Mutating an Antibody Fv Against a Bacterial TPR Repeat Protein

The surface covered by the antibody lay on the largely helical face of a bacterial protein containing tetratricopeptide repeats (TPRs), where hydrophobic side chains were interspersed with lysines and glutamates. The starting Fv met it mainly through CDR-H3, CDR-L1 and CDR-L3. All structures and outcomes were computed, with nothing measured in a laboratory.

Target: MLVKLSFAELMLTARPGDKNICRKIVRLTKGIENKKPVHAALLIYKARAMRGLGILYAARETLAGALRRRKALTEELIRTLRYERVLVYEELGKPKRARSELEKLCAEDPEYKDVAARLGL

Starting Fv: VH: QVQLVQSGAEVKKPGSSVKVSCKASGGSFSNSLIGWVRQAPGQGLEWVGSVILSDGDTNYARKFQGRVTITADKSSNIAYMELTSLRFEDTAVYYCARAGSRRFLGIWFPDMNNLDVWGQGTTVTVSS VL: QSALTQPPSASGSPGQSVTISCTGTYNDNVLELGASWYQQHAGKVPKLMIFEDSKRPSGVPDRFSGSKSGNTASLTVSGLQAEDEADYYCSSGDYINDALVFGGGTKLTVL

This is the structural model for those sequences.
């Protein structure tokens, strides 16, 4: 899992939106269950790759599945999963759900990523 | 100062087993990966496998799958590598090494392509 | 068989520069992630010299440098000194097999 994690980070950083890279990451992460922090990290990269491919329902289900296993996760991974889900809701055309999650993230930490800016604060 | 101290040399007969220990000391090992690398006489370095000390999670090279068992005693910071059904070609120096860490998504993970501290090596000789 | 190929030997005179290559031979899954380099003196344990293609651990002299272009990683030793005589191994991750791969090693001789 650790070498796959390095691959996903490097490739999505170097070639964001490259559909061949996105397809490869989805294949490499097939069947991962969220039992450890490394699994959750890989599932975040899987969801980013699925967004890059435009398969948004699959991205949503991947993130929802990972979030059902919160006990294995750090707070930083949980916030990253939730933020990624905001992006999926926006792209799915569900702005009320996206805004609801943004408001929760902002209430927890107004300095987290760009959540305040996205809310117009 | 981080140190890895390994158990002493072993002489074994073909078909037997060997268990090598690696004690980590002098630092924090809460997320440490201990890798095992062997070197036959006059030959290069070869990956055997690894364990994460905190949770006992293992990785084995395909060549050793089914013959190697790598374990960890979290309370003592000791990793163990056991190799069974020994053959003459298993004669080698067996090193343990600690992986450095790399950050992904704000979290530190071991990077096993970054073996920054090495044990002194344990010579295993398979001889009849 | 290693998926990483190194020349079996290299040599140079004191003060010169020597470059050791490391090329992926079986699998494009190797070297995409980054190369590491280890120095091993005769009878001694390996020492990490370069990681992530070009980064030096603390205490490694800056005359050791690393680079990567395409499917080939390179270790360059400038200002060659007698103590640089050693075996040098490259390594990289194989993300398909989730394993570490070492090159076959290069014996560097200082003339």
């Amino acid at each position: 899992m650790l070498v796959k994690l390095s691959f996903a980070e490097l490739m999505l950083t170097a070639r964001p939106g490259d559909k061949n890279i996105c397809r490869k990451i989805v294949r490499l992460t097939k069947g991962i269950e969220n039992k450890k922090p490394v699994h959750a990290a890989l599932l975040i990269y899987k969801a980013r790759a699925m967004r890059g491919l435009g398969i948004l329902y699959a991205a949503r289900e991947t993130l929802a599945g990972a979030l059902r296993r919160r006990k294995a996760l750090t707070e930083e991974l949980i916030r990253t999963l939730r933020y990624e889900r905001v992006l999926v809701y926006e792209e799915l055309g569900k702005p009320k759900r996206a805004r609801s999650e943004l408001e929760k993230l902002c209430a927890e930490d107004p300095e987290y990523k760009d959540v305040a800016a996205r809310l117009g604060l | 100062q981080v140190q890895l101290v390994q158990s002493g040399a072993e002489v074994k007969k073909p078909g037997s087993s060997v268990k090598v220990s690696c004690k980590a000391s002098g630092g924090s090992f809460s997320n440490s990966l201990i890798g095992w690398v062997r070197q036959a006489p006059g030959q290069g370095l070869e990956w055997v496998g690894s364990v994460i000390l905190s949770d006992g999670d293992t990785n084995y090279a395909r060549k050793f799958q089914g013959r190697v068992t790598i374990t960890a005693d979290k309370s003592s910071n000791i990793a163990y590598m056991e190799l069974t059904s020994l053959r003459f070609e298993d004669t080698a120096v067996y090193y343990c090494a600690r992986a450095g860490s790399r950050r992904f998504l704000g979290i530190w993970f071991p990077d096993m392509n970054n073996l920054d501290v090495w044990g002194q090596g344990t010579t295993v000789t398979v001889s009849s | 068989q290693s998926a990483l190929t190194q020349p079996p030997s290299a040599s140079g005179s004191p003060g010169q520069s020597v470059t050791i290559s490391c090329t992926g031979t079986y699998n494009d899954n190797v070297l995409e992630l980054g190369a590491s380099w280890y120095q091993q003196h005769a009878g001694k344990v390996p020492k990490l010299m370069i990681f992530e293609d070009s980064k030096r651990p603390s205490g490694v002299p800056d005359r050791f440098s690393g680079s990567k272009s395409g499917n080939t990683a390179s270790l360059t030793v400038s200002g060659l000194q007698a103590e640089d005589e050693a075996d040098y191994y490259c390594s990289s991750g194989d993300y398909i097999n989730d394993a570490l791969v070492f090159g076959g090693g290069t014996k560097l001789t200082v003339l």

Numbering is sequential along each chain. Antibody residues carry VH or VL, and unprefixed residues belong to the target. Each variant was made from, and compared with, the best design so far, the incumbent.

Following VH L105A + VL L33F, predicted affinity turned out higher, and this variant became the incumbent. VH Leu105 had rested on Ala41, Ile44 and Tyr45, whereas alanine met Leu77 and Thr80 in a shifted pose. VL Phe33 kept only Phe7 of the leucine's partners. VH Arg103 gained a salt bridge to Glu76, while those to Lys36 disappeared. Neither mutation could be credited alone.

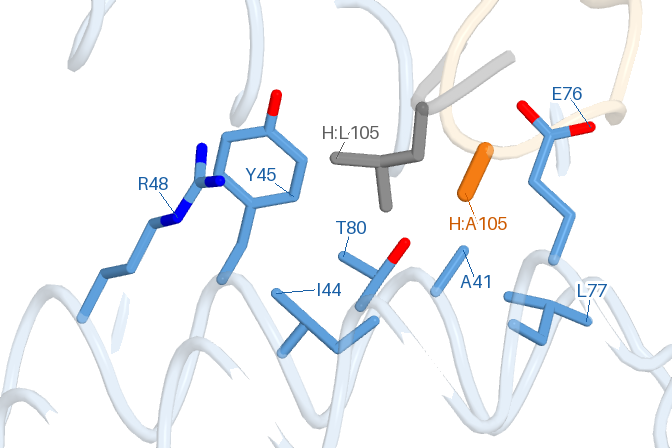
VH L105A beside Ala41, Tyr45, Leu77 and Thr80, with the old side chain gray, the new one orange and target residues blue. In every panel, a dashed line is a polar contact in that particular model; the description keeps to bonds found in a majority of the models.

The outcome of VL F33N was a predicted loss of binding. Asparagine stayed against Phe7 and hydrogen-bonded to its backbone, but the pose moved and VH Phe104 left Ala41 and Ile44. The new bond apparently did not repay the lost hydrophobic packing.

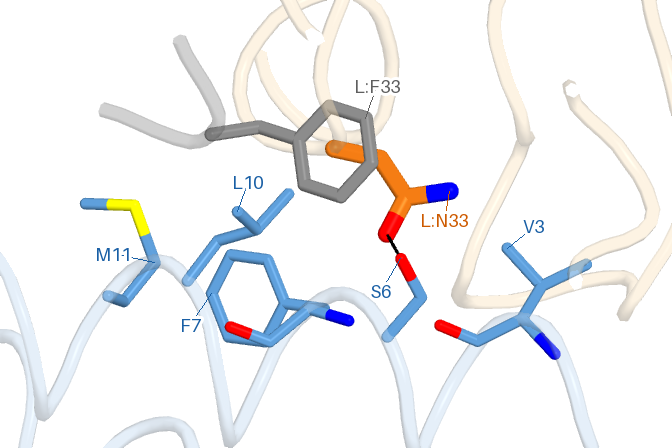
VL F33N near Ser6, Phe7 and Leu10.

Following VH A105L + VH F109V + VL Y95F, the modelled complex was far less stable. VH Leu105 added Ala41, but VH Phe104 lost that residue along with Ile44 and Arg48, suggesting that the bulky neighbours competed. VH Val109 gave up Leu2 and Glu9, and VL Phe95 exchanged Met11 for Leu28. No single cause was isolated.

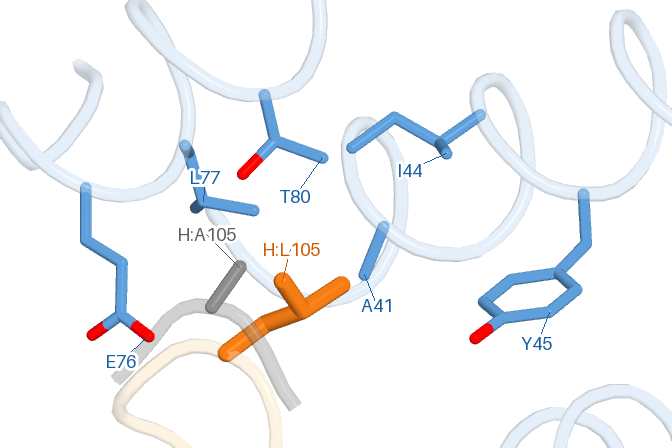
VH A105L among Ala41, Ile44, Leu77 and Thr80.

Set against the incumbent, the VH G106V + VL F33L + VL Y95W variant was far inferior in predicted binding. VH Gly106 had made a backbone hydrogen bond to Glu76, which vanished as valine leaned on Leu77, perhaps because a branched residue restricted the loop. In the altered pose, VL Leu33 added Ser6 and Leu10, while VL Trp95 traded Met11 and Lys24 for Val3 and Leu28.

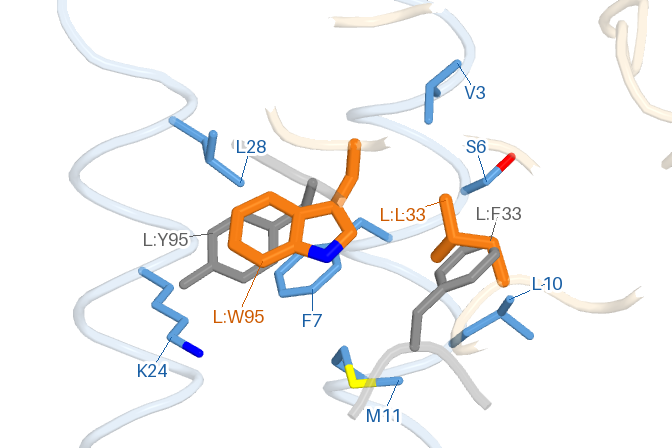
VL Y95W and VL F33L near Val3, Phe7, Lys24 and Leu28.

The binder bearing VH F104V + VH A105L + VL F33N was predicted to stick better than the incumbent, and replaced it. As the pose shifted, VH Val104 settled against Leu5, Glu9 and Tyr45, and VH Leu105 took over Ala41 and Ile44 from the former phenylalanine. VL Asn33 remained on Phe7, and the Lys36 salt bridges returned. Two of these mutations had appeared in losing variants, so their value probably depended on context, with the smaller valine perhaps leaving room for leucine.

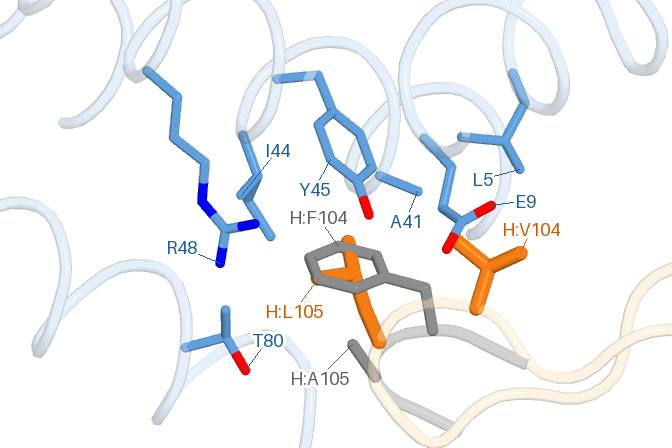
VH F104V and VH A105L beside Leu5, Glu9, Ala41, Ile44 and Tyr45.

With VL N29D + VL E32F + VL Y95F, the modelled interaction was essentially undisturbed, and the incumbent stayed. VL Phe32 preserved the glutamate's contacts with Phe7 and Met11 but could not pair with Arg15 or Lys24. VL Asp29 formed a new salt bridge to Lys24, possibly compensating. VL Phe95 kept the tyrosine's hydrophobic partners, though not its backbone hydrogen bond to Lys4.

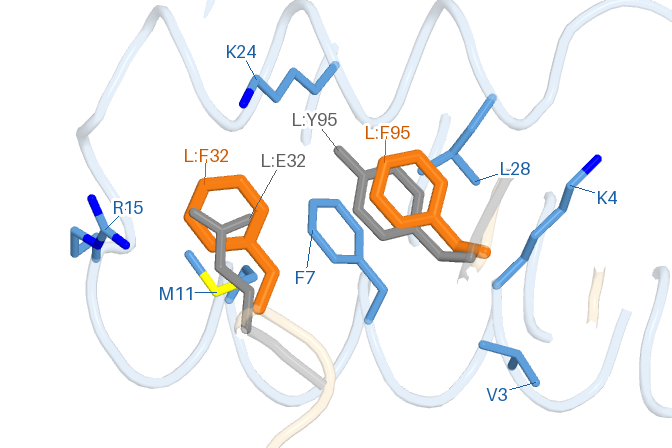
VL Y95F and VL E32F near Phe7, Met11, Arg15 and Lys24.

Following VH L105I + VH F109W + VL D98S, computed affinity turned out much lower. Both VH replacements retained their predecessors' partners. VL Asp98, however, had hydrogen-bonded to the backbone of Met1, Leu2 and Val3 and paired with Lys4, whereas serine only grazed this segment. Losing the carboxylate was a plausible cause, although poorer VH fit could not be excluded.

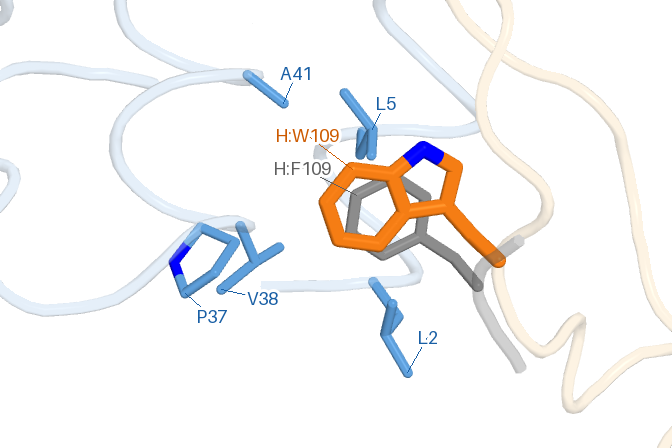
VH F109W against Leu2, Leu5, Pro37, Val38 and Ala41.

The outcome of VH L33I was weaker predicted binding. This CDR-H1 residue went from brushing Leu2 to packing against it, and VL Asp98 gained a hydrogen bond to the Lys4 backbone. These contacts did not explain the decline.

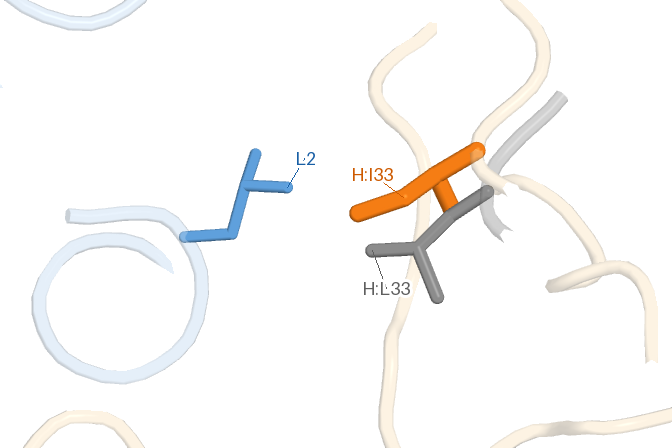
VH L33I next to Leu2.

Following VH L105A + VH I107R + VL D94G, the complex was predicted to be much less stable, and no reliable pose emerged. VH Leu105 had covered Ala41, Ile44 and Tyr45, VH Ile107 had met Thr74 and Leu77, and VL Asp94 had hardly reached Val3. Shrinking one hydrophobic residue while charging another may have been costly, but the new contacts were unknown.

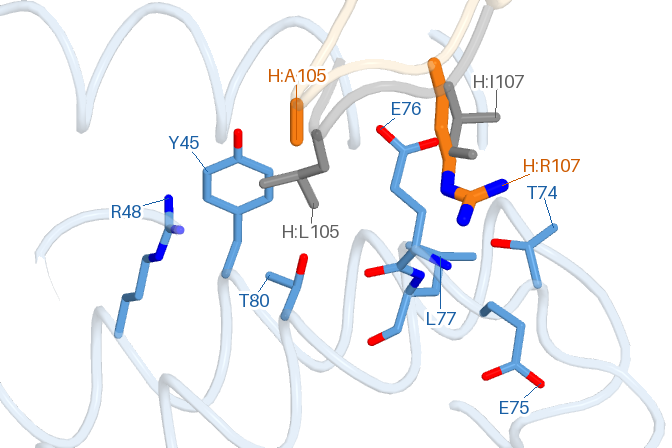
VH L105A and VH I107R laid onto the incumbent's pose, near Tyr45, Thr74 and Leu77.

The VL D94H variant was practically indistinguishable from the incumbent in predicted binding and was not retained. Both side chains merely skimmed Val3, suggesting that this position contributed little directly.

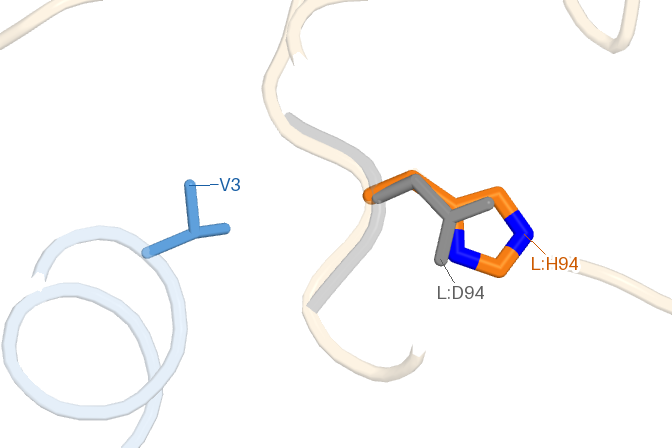
VL D94H near Val3.

The binder bearing VL G93Y was expected to stick far worse than the incumbent. The glycine had scarcely touched Val3, and the variant could not be placed with confidence. A large ring at the base of CDR-L3 may have crowded the loop or the target.

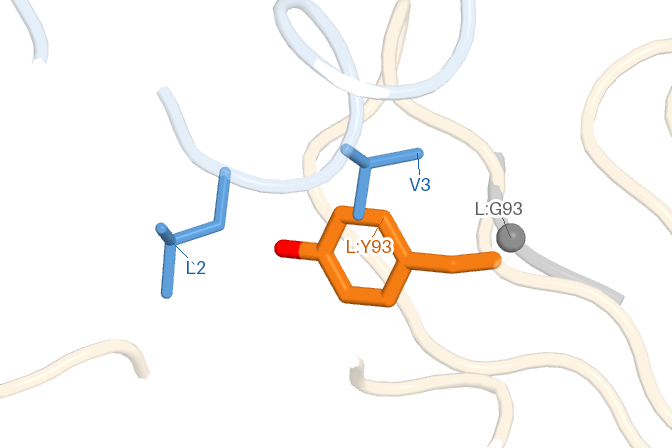
VL G93Y laid onto the incumbent's pose, near Leu2 and Val3.

Due to VH R102G, the predicted interaction was severely undermined. Arginine had formed a salt bridge with Glu9 and lain against Leu10, whereas glycine made no lasting contact. This single mutation suggested that the positive charge, the long aliphatic stem or both mattered here.

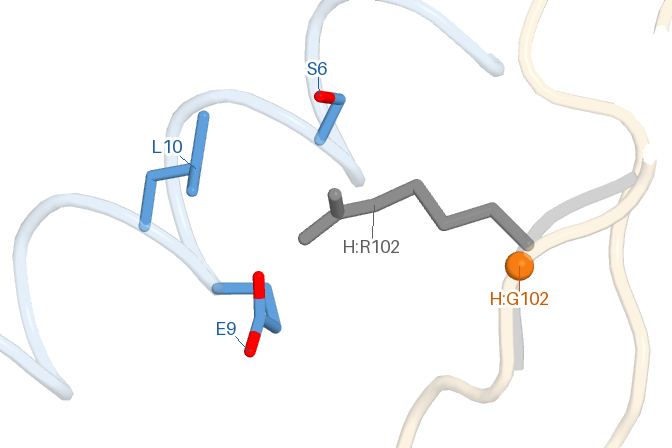
VH R102G beside Ser6, Glu9 and Leu10.

Following VL I96Y, predicted affinity was about unchanged, and the incumbent stood. The isoleucine's backbone hydrogen bond to Lys4 was lost, and tyrosine made only glancing contact with Lys4 and Leu28. VH Ile107 picked up Glu76, perhaps offsetting the loss.

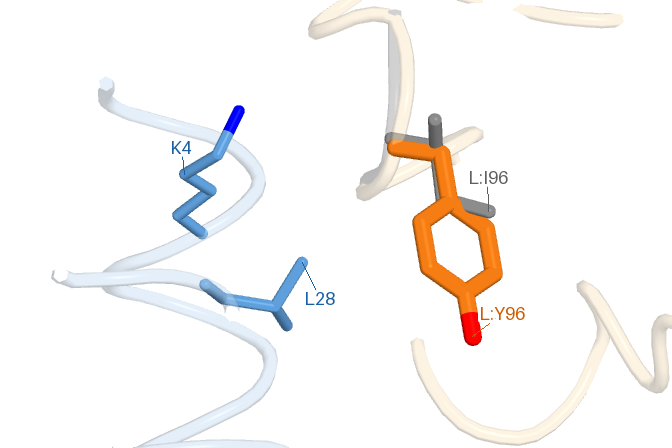
VL I96Y near Lys4 and Leu28.

The outcome of VH F109V was a large gain in predicted binding, making this the incumbent. Phenylalanine had spanned Leu2, Leu5, Pro37, Val38 and Ala41, while valine touched just Leu5 and Ser6. The pose shifted, the Lys36 salt bridges broke, and VH Arg102 gained hydrogen bonds to the side chain and backbone of Ser6. Removing the ring may have let CDR-H3 seat better on the first helix. The same mutation had earlier been part of a large loss, with different companions and VH Phe104 still present.

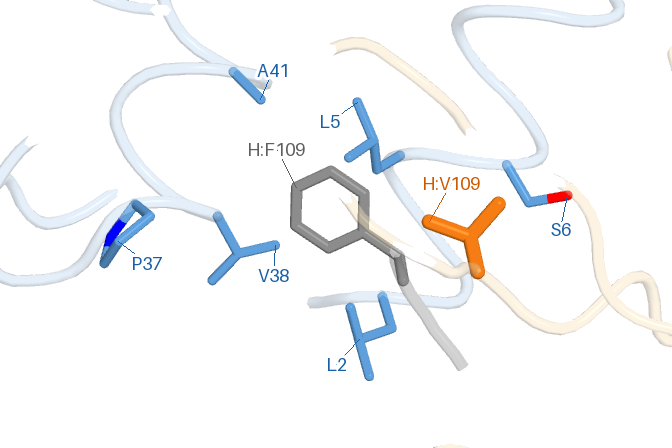
VH F109V among Leu2, Leu5, Ser6, Pro37 and Ala41.

Following VH R102G + VL N33L, the computed complex was far less stable. Glycine surrendered the arginine's hold on Ser6, Glu9 and Leu10, while VL Leu33 kept Phe7 and swapped Met11 for Ser6. The pose moved, and renewed salt bridges to Lys36 brought no rescue. Given its earlier effect alone, VH R102G was the likelier cause.

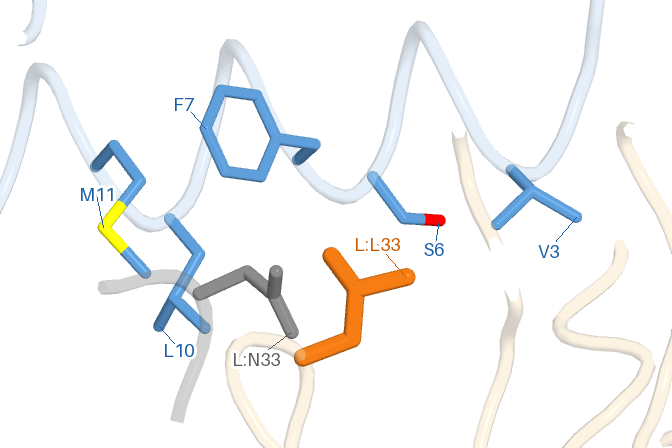
VL N33L beside Ser6, Phe7 and Met11.

Against the incumbent, the VH R102G + VH V104Y variant was far inferior in predicted binding and yielded no trustworthy pose. The arginine was again missing, and a large ring replaced the valine that had fitted against Leu5, Glu9 and Tyr45. Whether tyrosine added to the damage could not be determined.

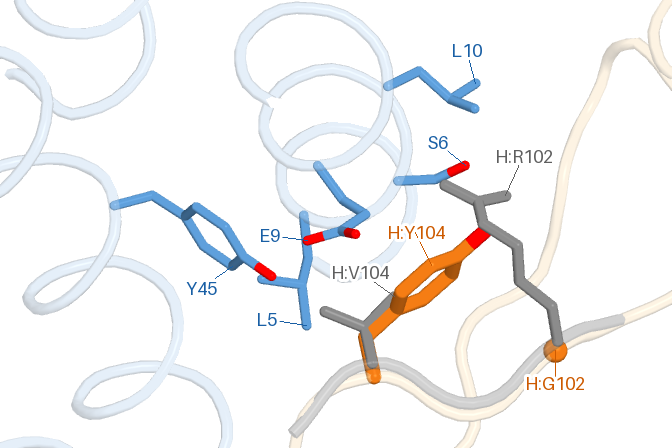
VH V104Y and VH R102G near Leu5, Ser6, Glu9, Leu10 and Tyr45.

The best design overall was therefore the variant made by VH F109V alone, which differed from the start by VH F104V + VH F109V + VL L33N. Its modelled interface was confident, and its predicted binding was far better than that of the starting Fv.

Final Fv: VH: QVQLVQSGAEVKKPGSSVKVSCKASGGSFSNSLIGWVRQAPGQGLEWVGSVILSDGDTNYARKFQGRVTITADKSSNIAYMELTSLRFEDTAVYYCARAGSRRVLGIWVPDMNNLDVWGQGTTVTVSS VL: QSALTQPPSASGSPGQSVTISCTGTYNDNVLENGASWYQQHAGKVPKLMIFEDSKRPSGVPDRFSGSKSGNTASLTVSGLQAEDEADYYCSSGDYINDALVFGGGTKLTVL

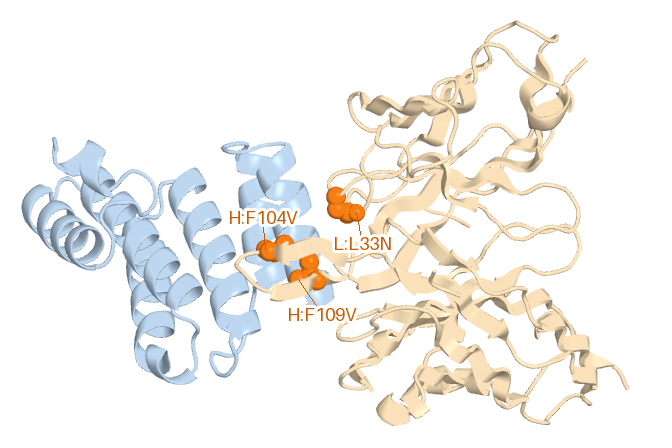
The whole final complex, with the target pale blue, the binder pale orange and side chains differing from the start as orange spheres.

The predictions favored an interface built around CDR-H3, with arginine at VH 102 engaging Ser6, Glu9 and Leu10. In the final setting they favored compact valines at VH 104 and VH 109 against Leu5, with VH Leu105 covering Ala41, Ile44, Tyr45, Leu77 and Thr80, and VH Gly106 offering its backbone to Glu76. On the light chain, the favored design placed VL Asn33 and aromatic VL Tyr95 against Phe7 and Met11, and acidic VL Asp28, Glu32 and Asp98 opposite Lys24 and Lys4, although these roles were less well isolated.

The predictions argued against removing VH Arg102, putting a bulky residue at VL 93 or isoleucine at VH 33, and keeping a ring at VH 109 once VH 104 was valine. VL 94 and VL 96 tolerated the replacements tried, and salt bridges to Lys36 appeared dispensable. How the loops fitted together seemed to matter more than how much surface any one side chain covered.